# A minibinder for 1-deoxy-D-xylulose-5-phosphate synthase

The target is bacterial 1-deoxy-D-xylulose-5-phosphate synthase.

Target sequence: MRRAFTEALSEAAERDERVIFLTGDLGYGVFDDFIARFGPRYINVGVAEAQLVNTAAGLAREGFRPIVYSIASFMTGRPFEQIRFSVGYPRLPVVIVGAGGGFCYGKSGVSHHAADDFALMGLIPGMTVVAPGDPGEIRALLPQMLQLPGPSYVRIGKFGEPAYDAEAPVLLGRARMLRDGGRLAVLTLGEMAPAALDALSELARDGITPVLCHFHTLTPLDTEALEVLAAKADTWIVVEEAAPRGALFSAVRDWLHATGSRIRLQRLGPGSDLVLGNPDREELRHAVGFDTPAIIRACRAEWPSGRSPS

Starting binder: MSRILRILIRILKSNGFSDEDLKKNPDLIRKLAKAIEYAAKLNDPKSVKEFINIFVKLFKKRLS

Structure prediction before any mutation:
Amino acid sequence: MRRAFTEALSEAAERDERVIFLTGDLGYGVFDDFIARFGPRYINVGVAEAQLVNTAAGLAREGFRPIVYSIASFMTGRPFEQIRFSVGYPRLPVVIVGAGGGFCYGKSGVSHHAADDFALMGLIPGMTVVAPGDPGEIRALLPQMLQLPGPSYVRIGKFGEPAYDAEAPVLLGRARMLRDGGRLAVLTLGEMAPAALDALSELARDGITPVLCHFHTLTPLDTEALEVLAAKADTWIVVEEAAPRGALFSAVRDWLHATGSRIRLQRLGPGSDLVLGNPDREELRHAVGFDTPAIIRACRAEWPSGRSPS
Amino acid sequence: MSRILRILIRILKSNGFSDEDLKKNPDLIRKLAKAIEYAAKLNDPKSVKEFINIFVKLFKKRLS
């Protein structure tokens, strides 16, 4: 996903002189090639995330389109006060990029885990919260985010996630039906979409065909997609690499309650406990129980047996 | 003239920008001064020079 982001950013900067890319000093030469390619439209400011955010706020107020980039845990946590007061309150069009959300940096330990980035950004009024599931989605969404009148946050992956579905356009705020089906719905947030697609491909061999609805936009929530799912399935499974509060499961639960729905809602994702040690991302997903095999098991457990085929 | 605009111009000249260089982009320089003022308003007045140096680094190529 990082390569797709840098390509989309380069294209945006070529089309619009207002685009300014801002990073802190993230070290180790990882960004040297990136900075050399994008020239004076990009800053390594070498400063704390708070100063990065305030610089971006000043630029946005004067008609520029700043994009700030850091590790997701640092970008959402360290400067939260500045994001809320300098960007959110004045509703400034700053794009905030969190690299390696969830357990993407699992080997770096708990200091780099960002399960709560969506919750933190979602607390800020007027913040658009975006979670691309593949390289194609970040390519499509970044230009749309740069056109927003207010602030936005996007979590991007560290590694190259598999590409999926090129047929339908990617529209900010609109969920994508990645697999047709019924009786059971699987709802994915962001980078869980590929794992759910793999699970459904395996389940289809056994005649188990849930509908798969993918949310690349957490805020605003696509409630029209939820109405479509309610007509297709009575049991929904939300799959998210996010804290149990303040992400897709929470948003869907609140909507189901507000509408008086009788849909059975279940969640696969991290709990409230810290995962200690230095396991990698796949080891973390397995240990916590929201990997591809866990999705398969949950779907089999919830799939109606002995009913007529639809 | 704002105080921040005067300090910005002084720092630009100390970094080798001539009066002719500064005349090339007068609107950009005014925008930078306003952006610095906003960036610094949530901090102590002592942070103004820090933000000026950040913005000079950012826009150095566009100004020359």

Every structure and binding outcome here is a computer prediction, and none has been measured.

## The binder's third and fourth helices

Round 1 makes three replacements in the starting binder, our first baseline: K34E, F55L and K61V. K34, in helix 3, lies against target E62. In helix 4, F55 rests on target T55 and L59, and K61 touches target P40. Predicted affinity falls sharply, and the variant cannot be placed reliably on the target. A glutamate facing E62 could be repelled, and leucine may cover less hydrophobic surface than phenylalanine, but the effects can't be separated.

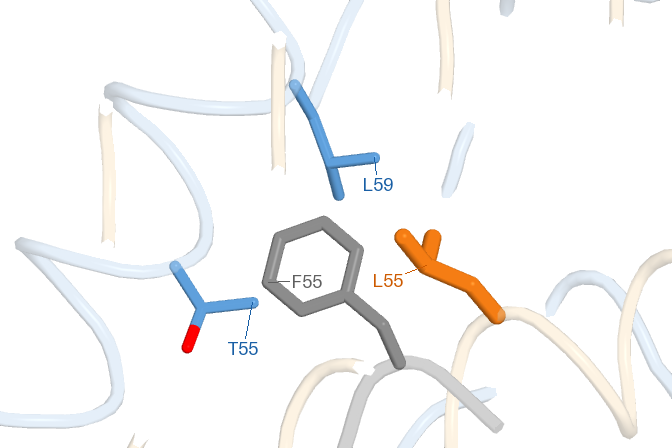
F55L beside target T55 and L59, with the old side chain in gray, the new one in orange and target residues in blue. These views use one predicted model apiece and draw its polar contacts as dashes; the discussion ignores those that don't recur across predictions.

Round 2 tries K34Y, Y38D and L58Y. K34 is again the neighbor of target E62, while Y38, a turn along helix 3, spreads across target A57, G58, R61 and L92. L58 in helix 4 sits among target I20, I43 and L59. Computed binding goes down steeply, leaving no trustworthy pose. Aspartate is probably a poor substitute for a broad ring, and tyrosine may crowd the aliphatic patch around L58.

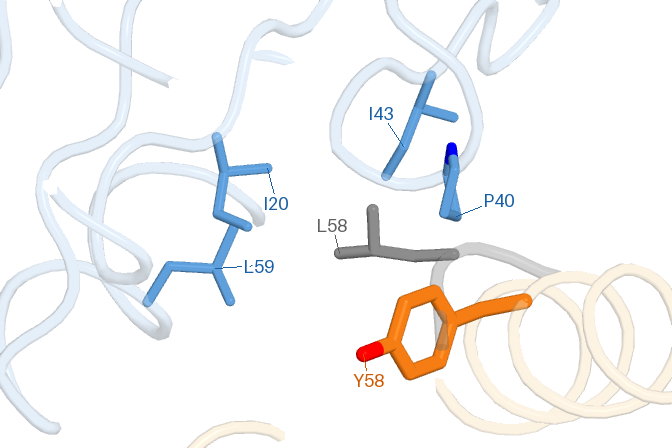
L58Y, overlaid on the earlier pose, with target I20, P40, I43 and L59.

Round 3 combines Y38M, L42R and F51Q. Besides Y38's patch around target G58, this involves loop residue L42, which touches target S86, and helix 4's F51, which lies on target Q51 and N54. The result is a large fall in predicted affinity, with the binding mode uncertain. Losing two aromatic rings at once is a plausible cause, though the new arginine could also contribute.

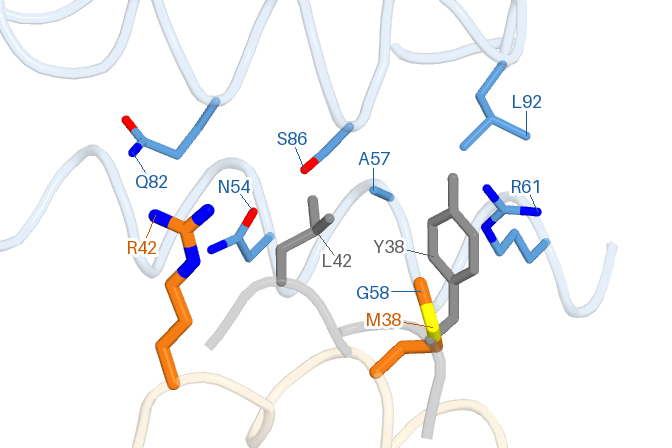
Y38M and L42R with nearby target residues, including A57, G58, R61, S86 and L92.

Round 4 brings A39K, F59L and K61Y. A39 in helix 3 only grazes target N54, T55 and G58. F59 in helix 4 meets target L59 and F64, and K61 meets target P40. Computed binding goes far down, and again no dependable complex emerges. Lysine may not fit where alanine did, or the smaller leucine may leave a gap. The starting binder remains the baseline.

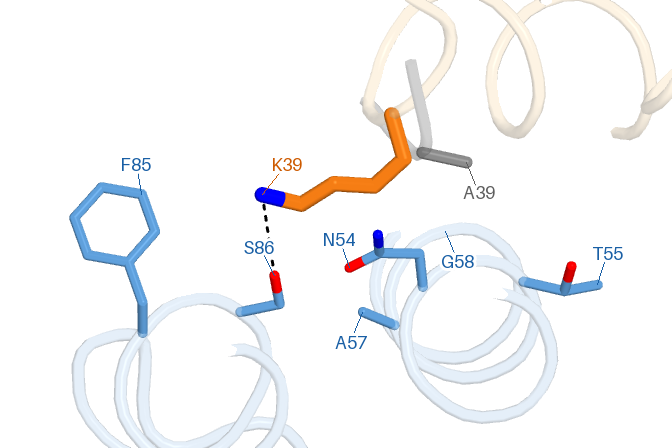
A39K among target N54, T55, A57, G58, F85 and S86.

## The connecting loop and the start of helix 4

Round 5 is L42M alone, in the loop where leucine touches target S86. Predicted affinity rises, and this becomes the baseline. Methionine keeps S86 and also reaches target F85. Elsewhere, binder A39 settles against target N54, K57 against target I43, and L58 against target L22. A flexible, unbranched side chain probably reaches the aromatic ring more easily and lets the helices seat a little better.

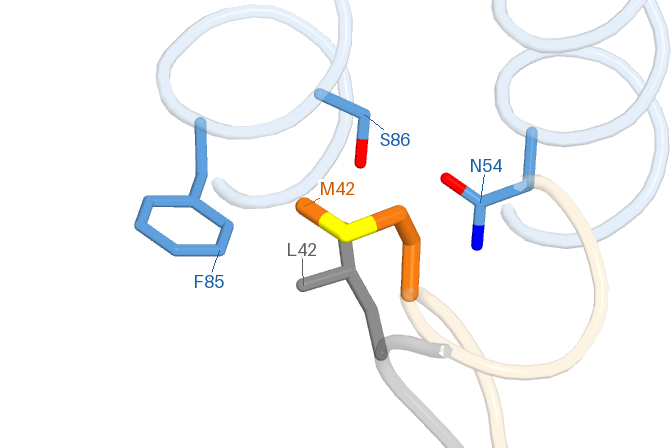
L42M with target N54, F85 and S86.

Round 6 tests P45D at the start of helix 4, where proline has no consistent target contact. Computed binding goes down. Aspartate finds no partner either, and binder K57 loses its contact with target I43. The effect is presumably indirect, perhaps because proline's rigidity helps position the helix.

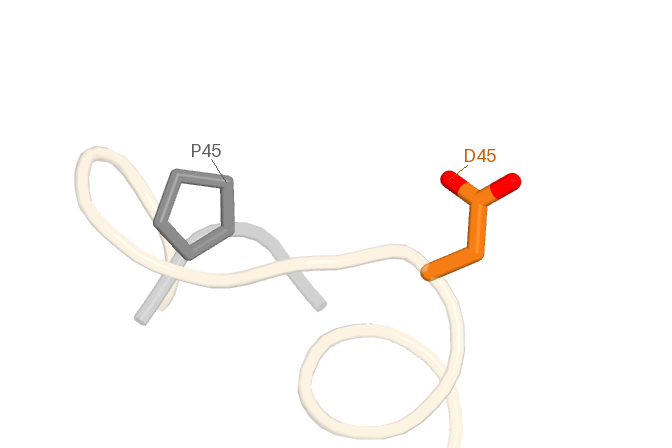
P45D, with the old binder overlaid on the new pose and no target residue near enough to draw.

Round 7 moves one position along to K46M, replacing a lysine that also makes no lasting contact with the target. Predicted affinity falls a long way. Methionine does gain a contact with target Q51, so the contacts don't explain the loss. The L42M design stays as the baseline.

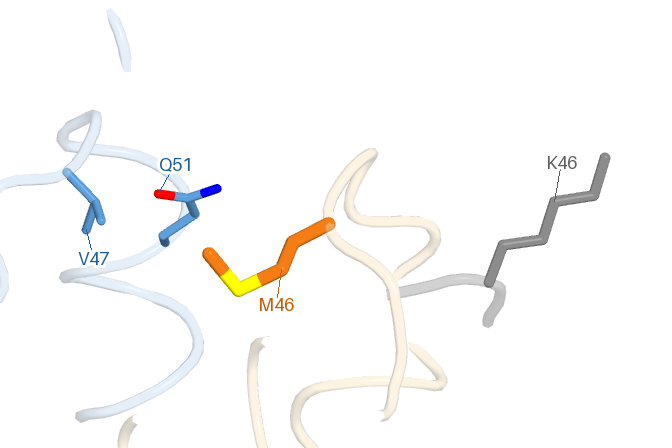
K46M near target V47 and Q51, with the old binder overlaid on the new pose.

## Around target N54 and E62

Round 8 introduces K34R, F51Y and K61S. The old residues touch target E62, target Q51 and N54, and target P40, respectively. Computed binding goes down, so the set is dropped. R34 forms a salt bridge with E62, and Y51 keeps the ring contacts while adding a hydrogen bond to N54. However, S61 only brushes target P40 and Y42, and binder M42, K57 and L58 lose their contacts with target S86, I43 and L22, respectively. These losses may outweigh the new polar bonds.

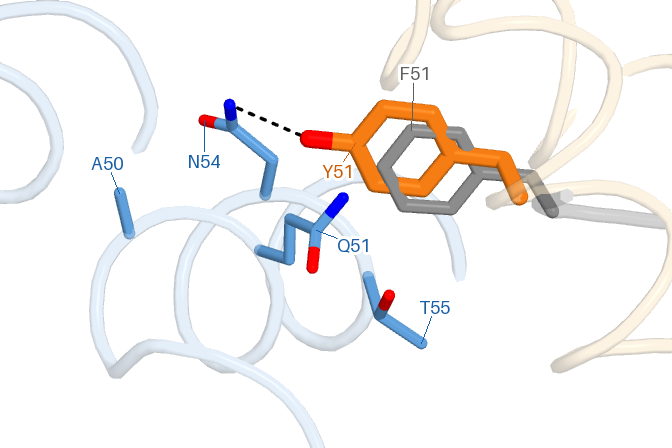
F51Y with target A50, Q51, N54 and T55.

Round 9 joins K34R and F51Y with K41R. As before, K34 lies against target E62 and F51 against target Q51 and N54, while K41 in helix 3 has no regular partner. This time predicted affinity rises, and all three replacements join L42M in the baseline.

The salt bridge to E62 and the hydrogen bond to N54 reappear, and binder R41 hydrogen-bonds to target S86. Binder K31 now leans on target E62 and bonds to its backbone, although M42 loses target S86 and L58 loses target L22. Arginine's reach and tyrosine's hydroxyl seem to suit these polar partners. The comparison with round 8 could reflect gaining R41, keeping K61, or both, so no single replacement gets the credit.

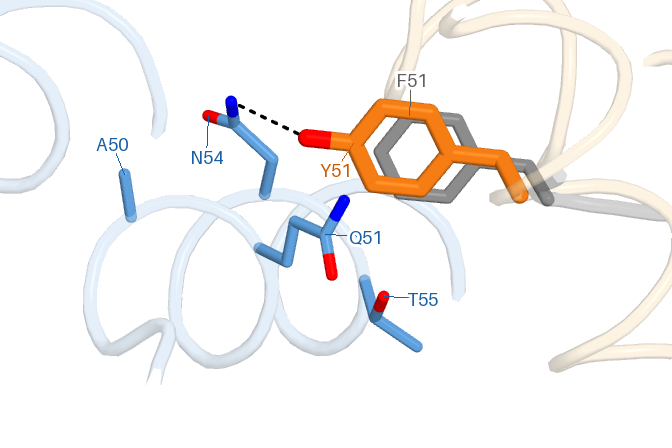
F51Y beside target A50, Q51, N54 and T55.

## The two ends of helix 4

Round 10 tries D44S in the loop just before helix 4, where aspartate has no stable target contact. Computed binding is essentially unchanged. Serine makes no steady contact either, suggesting that either small polar residue will do. The baseline keeps D44.

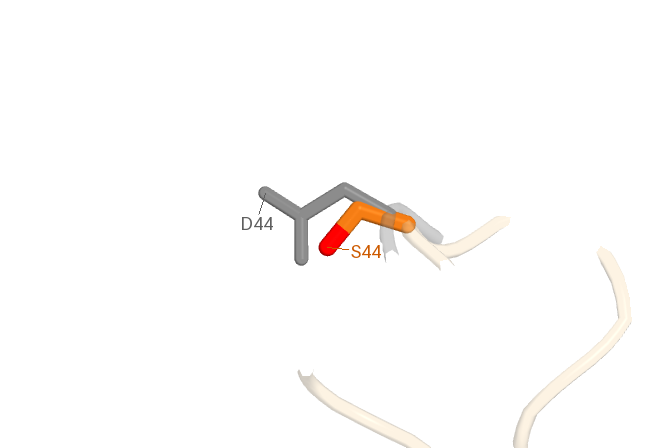
D44S, with no target residue close enough to show.

Round 11 isolates K61S, replacing the lysine that lies against target P40 near the far end of the helix. Predicted affinity falls. Serine still touches P40 and hydrogen-bonds to its backbone, and binder K57 gains a bond to the backbone of target N44. Meanwhile, K31 loses its backbone bond to target E62, I54 leaves target I43, and F59 leaves target L59. The long lysine may help maintain the overall fit, which would also be consistent with round 8.

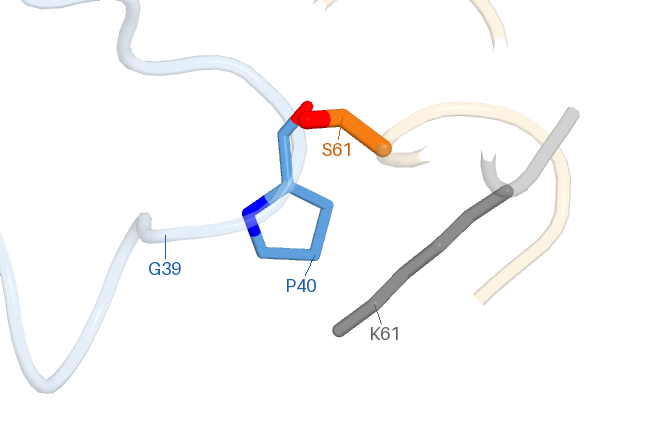
K61S next to target G39 and P40.

Round 12 groups D44S, P45D and K46M at the junction of loop and helix, where none of the old residues consistently touches the target. Computed binding goes down. M46 again reaches target Q51, and M42 regains target S86. But the hydrogen bonds from binder K31, R41 and E50 to target E62, S86 and Q51, respectively, disappear, and binder R41 ends up near the like-charged target R61. Altering this junction may shift polar contacts across the interface.

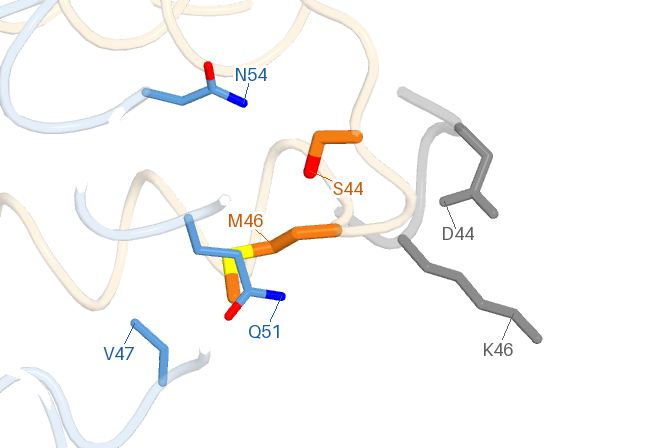
K46M and D44S near target V47, Q51 and N54, with the old binder overlaid on the new pose.

## Along helix 3

Round 13 makes I29V, shortening a side chain that has no persistent target contact. Predicted affinity falls heavily, and no convincing pose is found. Interface contacts offer no explanation. One possibility is that isoleucine supports the binder's own core.

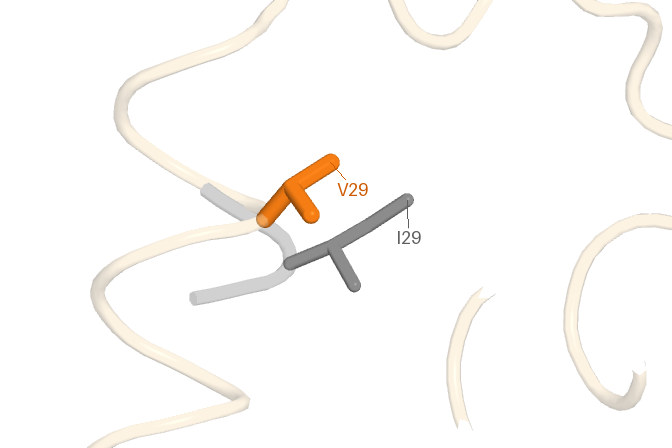
I29V, with no target residue within drawing range.

Round 14 takes A39K by itself, at an alanine that now rests against target N54. Computed binding goes down drastically, and the binder's placement becomes unreliable. There is probably too little room for a long, charged side chain. This replacement could have been enough to account for round 4, although the baseline was different then.

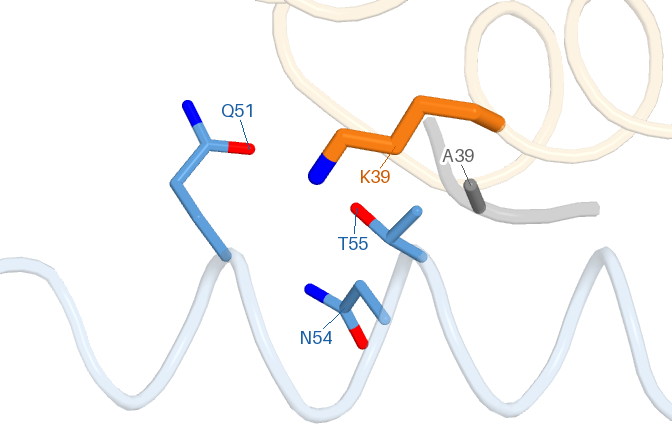
A39K with target Q51, N54 and T55.

## Helix 4 near target I43 and Q51

Round 15 tests I54L in helix 4, where isoleucine nestles against target I43 and V45. Predicted affinity falls. Leucine keeps both neighbors and adds target Q51, but binder E50 loses its hydrogen bond to Q51, and K31 loses its bond to the backbone of target E62. Moving the side chain's branch point may nudge the helix enough to disturb them.

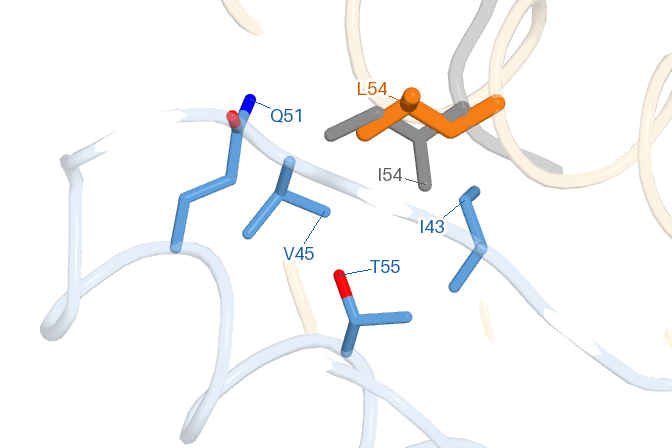
I54L among target I43, V45, Q51 and T55.

Round 16 puts together D44S, K46M and K57D. Of the old residues, only K57 in helix 4 has a steady contact, with target I43. Computed binding goes down by a wide margin. D57 loses that contact, S44 skims target N54, and M46 touches target Q51. Hydrogen bonds involving backbone atoms appear between binder A39 and target N54, binder N43 and target Q82, and binder K61 and target Y42, but those from K31, R41 and E50 vanish. Aspartate may be too short and polar to lie against I43, though K46M alone was already very costly in round 7.

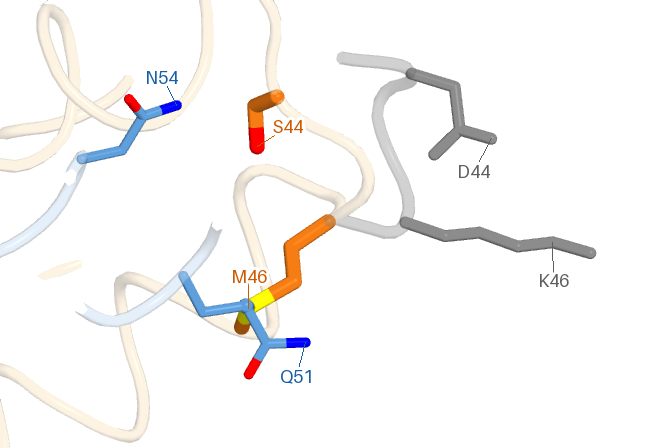
K46M and D44S by target Q51 and N54, with the old binder overlaid on the new pose.

## The interface as a whole

The best design is the round 9 baseline, carrying K34R, K41R, L42M and F51Y. Its predicted affinity is far above that of the start, and its interface is modelled with confidence.

Final binder: MSRILRILIRILKSNGFSDEDLKKNPDLIRKLARAIEYAARMNDPKSVKEYINIFVKLFKKRLS

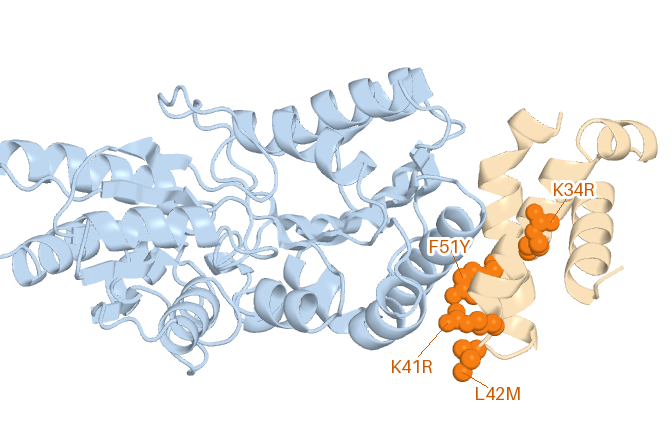
The final complex, with the target in pale blue, the binder in pale orange and side chains that differ from the start as orange spheres.

The predictions favor a hydrophobic face on helix 4, with binder I54 against target I43 and V45, F55 against T55 and L59, L58 against I20 and I43, and F59 against L59 and F64. On helix 3, they favor a small residue at 39, and the best design keeps A35 and the broad Y38 ring over the surface around target G58. Of these positions, only 39 and 54 are tested singly, so the case for the others rests on contacts and combined replacements.

Around that face, the favored set of polar side chains is binder K31 and R34 at target E62, R41 at target S86, E50 at target Q51, and Y51 at target N54. Methionine is preferred to leucine at 42, and the long lysines at 57 and 61 are retained beside target I43 and P40.

The predictions argue against lysine at 39, leucine at 54 and serine at 61. They also favor keeping I29, P45 and K46, even though these make no steady contact with the target. Finally, they caution against judging a replacement by the contact it adds, since several variants gain one locally while computed binding goes down.